# Shaping a minibinder against a nucleotidyltransferase domain

The target was a nucleotidyltransferase domain-containing protein from Gammaproteobacteria, possibly a single domain of it: MNIINQCISFAQNDPDIAVLWLYGSQAKGTASAHSDYDFAIAFSVFKKDPWQQRLRPELLAEKWAEQLGVPSQKISIVDINQIPLPLAFSIISSGKVVLSKNTMRLIKEEQRISSMWEIDYQYHRRHYG

The starting design was an 82-residue minibinder: SRLSDEDMEEYIEFYLEARKEEYDELVKLYRKLKSDGSSSGSTSRKLRLIRRLISRFEKEMKHFEKMLRELREERKREEEED

The site was largely helical. Binder helix 1 lay against target P84, P86, W117, D120 and Y121, and also reached W51. Helix 2 crossed a target patch mixing greasy L55 and L59 with acidic E58 and E62.

All structures and outcomes here came from computation, and none reflects a measured affinity. Each round mutated the baseline, the best binder design so far.

## Round 1: R52->L

Binder R52 packed against target E58 and E62, formed a salt bridge with E58 and hydrogen-bonded to S72 and I75. R52->L underperformed in silico. Leucine touched target L55, and the binder shifted, losing some helix 1 contacts. In this setting, the new packing apparently did not repay those losses.

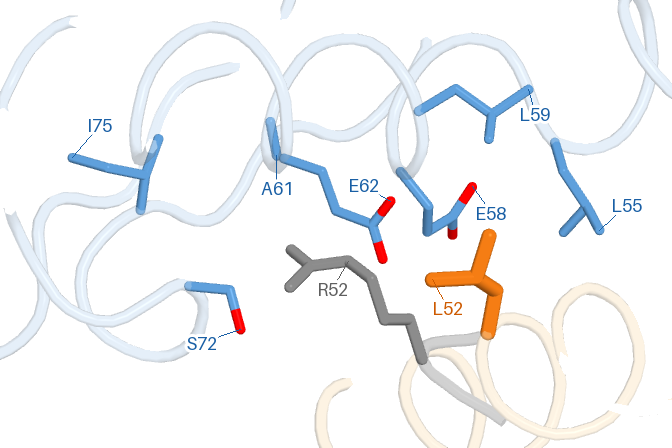
R52->L, with the old side chain gray, the new one orange and target residues, including L55, E58 and E62, blue. These views use one predicted model apiece and draw its polar contacts as dashes; the text goes by what most predictions agree on, which may be fewer bonds.

## Round 2: L26->F

Binder L26 rested on target W51. With L26->F, predicted affinity was lower. The ring kept that contact and added target R54, so the contacts alone did not explain the decline.

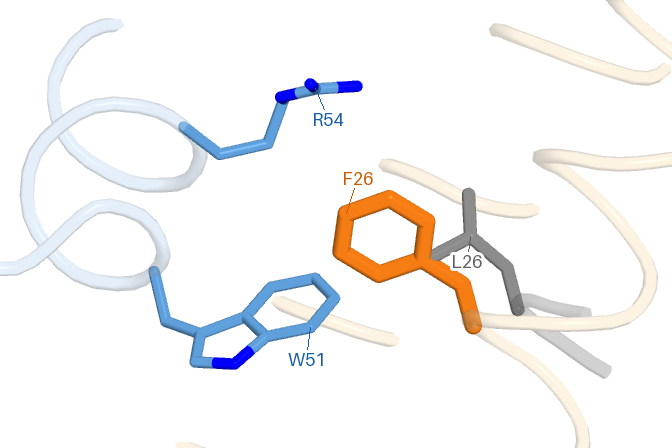
L26->F beside target W51 and R54.

## Round 3: F14->R and I50->L

Binder F14 had no consistent partner, while I50 touched target L55. The double mutant came out behind in the prediction. R14 only grazed target D120, L50 moved to target W51, and binder F64 left target P84. Either mutation could have been responsible.

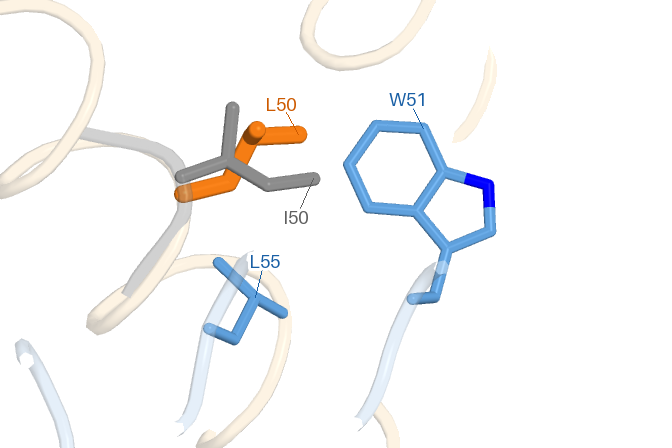
I50->L with target W51 and L55.

## Round 4: R52->K and F64->H

Binder R52 held its polar network around target E58, and binder F64 covered target P84 and P86. Together the mutations were predicted to be severely damaging. The binder could not be placed reliably, leaving the new contacts and each mutation's share unknown.

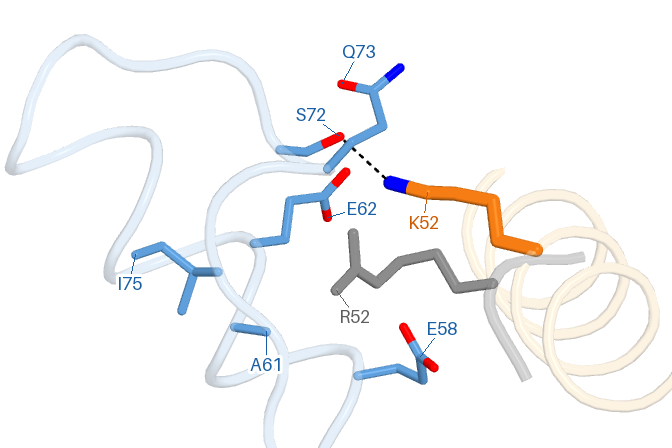
R52->K near target E58, E62 and S72.

## Round 5: R56->I

Binder R56 formed a salt bridge with target E58 and leaned on V78. R56->I underperformed badly in silico. No trustworthy bound arrangement emerged, but a short, uncharged side chain cannot replace that bridge, a plausible cause.

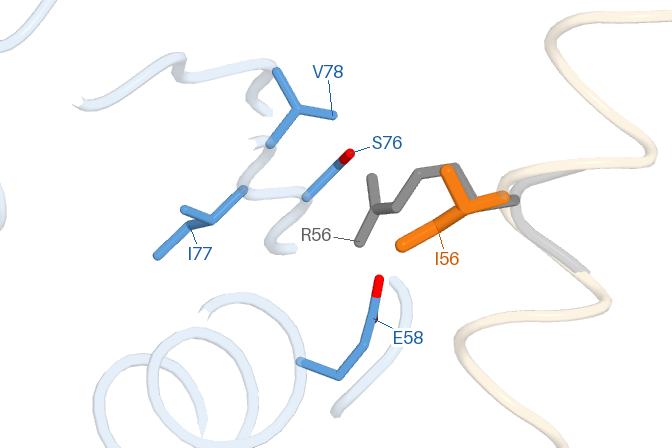
R56->I laid onto the baseline's pose, near target E58 and V78.

## Round 6: L3->I and R52->N

Binder L3 touched target Y121, and binder R52 paired with target E58. Predicted affinity fell when both were replaced. I3 added target W117, while N52 hydrogen-bonded to target E62 but lacked the salt bridge. That loss may have mattered, though neither mutation was isolated.

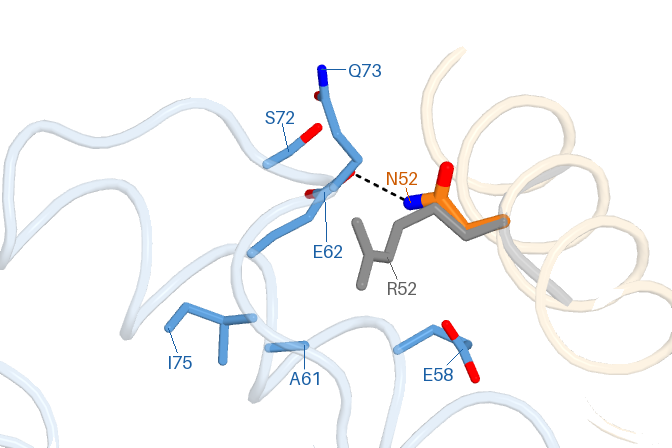
R52->N with target E58, E62 and S72.

## Round 7: R19->S

Binder R19, in helix 1, lay against target P84. R19->S outperformed the baseline in silico and was carried forward. Serine made no lasting contact, but binder I12, E60 and H63 gained target P86, P84 and L87, respectively, while binder Y15 and I50 lost some packing. Removing a long side chain may have let both helices settle around the prolines.

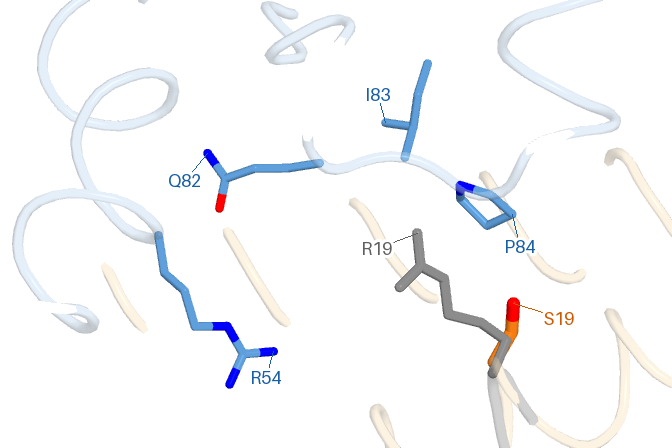
R19->S near target R54, Q82 and P84.

## Round 8: R45->I and L49->F

Binder R45 skimmed target L59, and binder L49 nestled among target L55, E58, L59 and E62. This pair came out far behind in the prediction. I45 made no stable contact, and F49 kept leucine's partners. Binder L29 lost target W51, and binder R56 approached the similarly charged target R54. The larger ring might have disturbed the fit, but it was not tested alone.

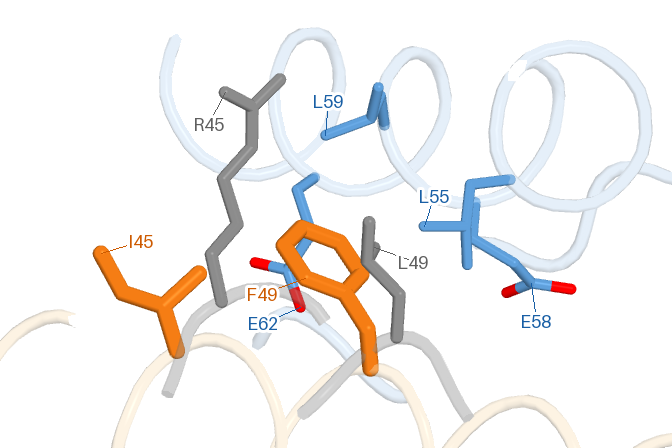
L49->F and R45->I with target L55, E58, L59 and E62.

## Round 9: L53->A

Binder L53, in helix 2, pressed against target R54 and E58. L53->A left predicted affinity much lower. Alanine retained only E58. Lost hydrophobic bulk probably outweighed gains elsewhere, including a salt bridge from binder D7 to target R125.

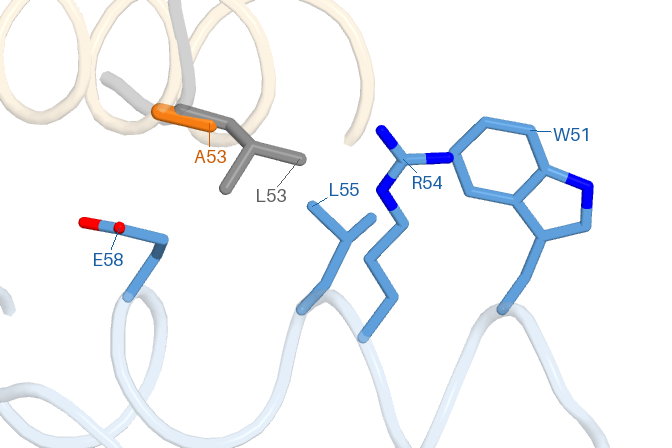
L53->A among target W51, R54, L55 and E58.

## Round 10: L68->I

Binder L68, in helix 2, had no regular contact with the target. L68->I was predicted to be tolerated, with no clear change, and was not kept. Isoleucine also stayed off the interface, which likely explained the indifference.

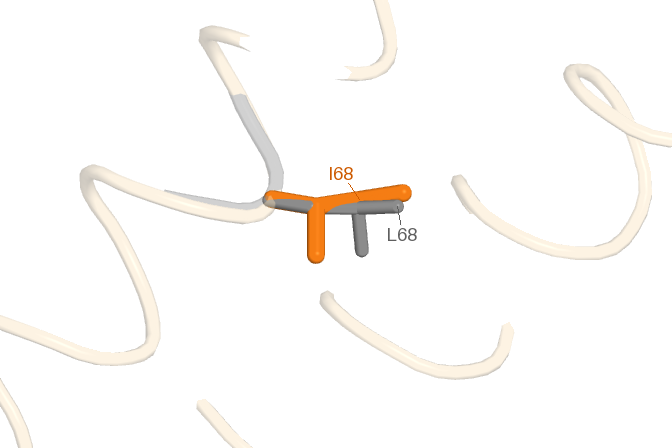
L68->I, with no target residue close enough to draw.

## Round 11: R52->L and S55->Y

Binder R52 still bonded to target E58, S72 and I75, whereas binder S55 had no persistent partner. The combination was predicted to be advantageous and joined R19->S in the baseline.

L52 packed across target L55, E58 and L59, while Y55 remained unengaged. The binder shifted, bringing its L49 and L53 onto target W51 and its D7 into a salt bridge with target R125, while its E22 lost a bridge to target R54. Better hydrophobic burial may have paid for the lost polar bonds. Since R52->L alone had underperformed in round 1, the gain presumably depended on S55->Y, the R19->S background or both.

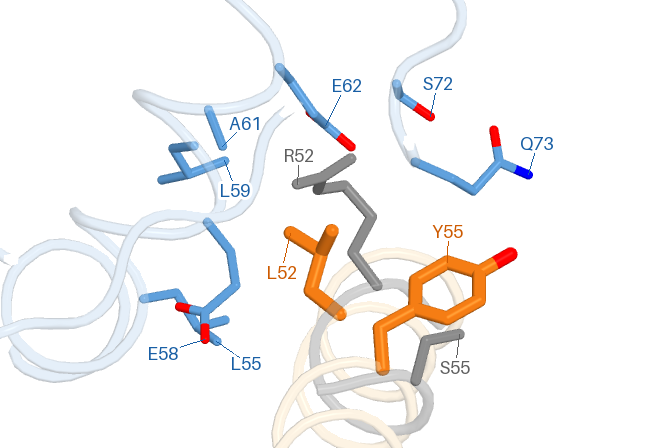
R52->L and S55->Y near target L55, E58, L59 and E62.

## Round 12: E10->W and F14->L

Binder E10 brushed target Y128 and G129, and binder F14 now rested on target H124. The mutant underperformed by a wide margin in silico. Neither new residue held a contact. Losing aromatic packing on the histidine was a possible cause, inseparable here from the change at position 10.

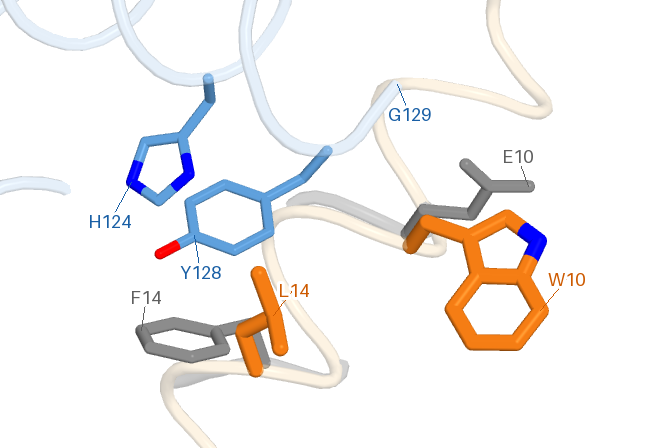
E10->W and F14->L with target H124, Y128 and G129.

## Round 13: Y11->F

Binder Y11 sat among target P86, W117, Y121 and H124 and hydrogen-bonded to D120. Y11->F was predicted to be highly damaging. Phenylalanine kept most of the packing but lost P86 and the hydrogen bond, and binder L52 left target E58. Only a hydroxyl had been removed, suggesting that its bond helped anchor helix 1.

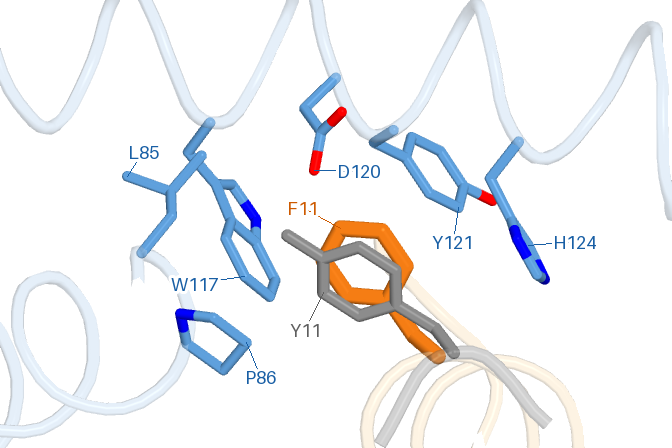
Y11->F among target P86, W117, D120, Y121 and H124.

## Round 14: L26->F and I50->L

By now neither binder L26 nor I50 consistently met the target. Mutating both lowered predicted affinity. F26 just reached target R54 and L50 made no firm contact, which offered little explanation.

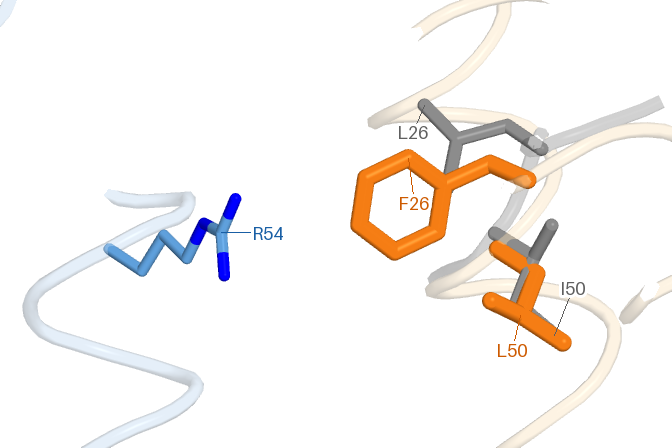
L26->F and I50->L with target R54.

## Round 15: A18->R

Binder A18, in helix 1, lacked a target partner. A18->R came out about level in the prediction and was not adopted. Arginine found no partner either, probably why it mattered little, although binder M67 gained target L87.

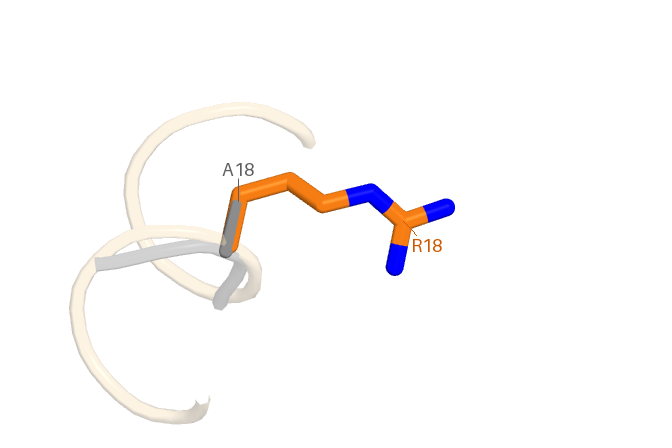
A18->R, with no target residue within drawing range.

## Round 16: D7->E and L26->F

Binder D7 formed a salt bridge with target R125, while binder L26 sat off the interface. The pair underperformed in silico. E7 preserved the bridge and F26 grazed target R54, so no lost contact accounted for the result.

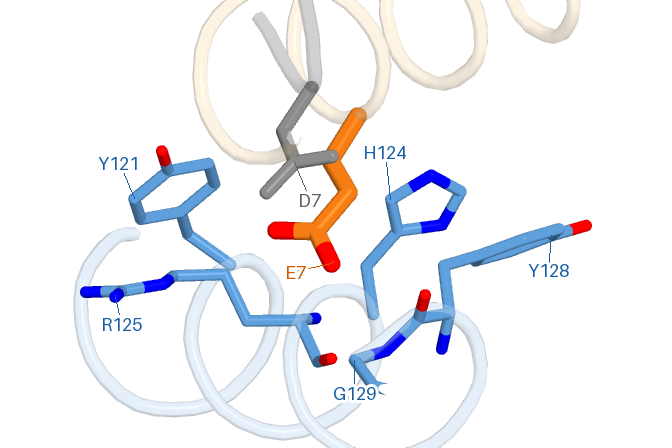
D7->E near target Y121, H124 and R125.

## Round 17: L26->F

Binder L26, still without a stable partner, was now mutated alone. Predicted affinity was essentially unchanged, and the baseline stayed. F26 again only brushed target R54. The mutation had been costly in round 2, perhaps because the position then packed against target W51. Its neutrality here pointed to I50->L and D7->E, alone or in concert with it, as the liabilities in rounds 14 and 16.

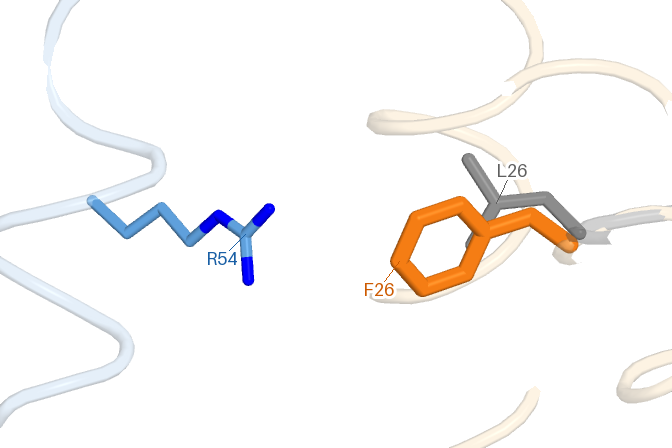
L26->F beside target R54.

## Round 18: S4->E and M8->I

Binder S4 lightly touched target Y121, and binder M8 spanned target W117 and Y121. The prediction put this variant behind the baseline. E4 remained peripheral and I8 lost W117, although binder Y55 gained a hydrogen bond to the target Q73 backbone. Branched isoleucine may have lacked methionine's reach, but the added charge could also have contributed.

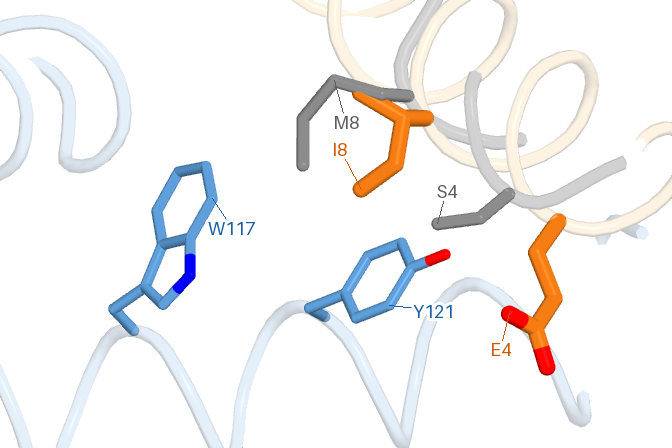
M8->I and S4->E with target W117 and Y121.

## The final design and its lessons

The best design came from round 11. It carried R19->S, R52->L and S55->Y, had a confidently modelled interface and far outperformed the start in silico.

Final sequence: SRLSDEDMEEYIEFYLEASKEEYDELVKLYRKLKSDGSSSGSTSRKLRLIRLLIYRFEKEMKHFEKMLRELREERKREEEED

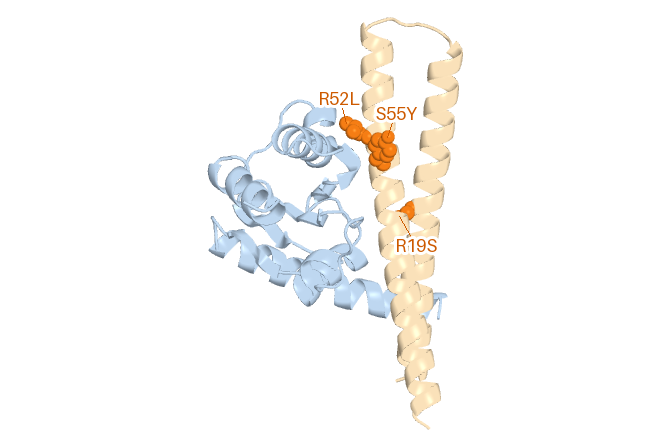
The final complex, with the target pale blue, the binder pale orange and side chains that differ from the start as orange spheres.

On binder helix 1, the predictions favored tyrosine at 11, with its ring among the target's aromatics and its hydroxyl on target D120. Binder Y15 bonded to the same aspartate. Paired mutations gave more tentative support to aspartate at 7, methionine at 8 and phenylalanine at 14. At 19, small serine was preferred to arginine.

On helix 2, the favored design placed leucines at 49, 52 and 53 over the target's W51, L55 and L59 patch, though leucine at 52 depended on context. Arginine at 56 paired with target E58, and binder H63 and F64 covered target Y23, P84, P86 and L87. Binder R48, K59 and E70 added salt bridges that were never tested by mutation.

The predictions argued against removing the hydroxyl at binder position 11, the bulk at 53 or the arginine at 56. Single substitutions at the unengaged positions 18, 26 and 68 brought no predicted gain.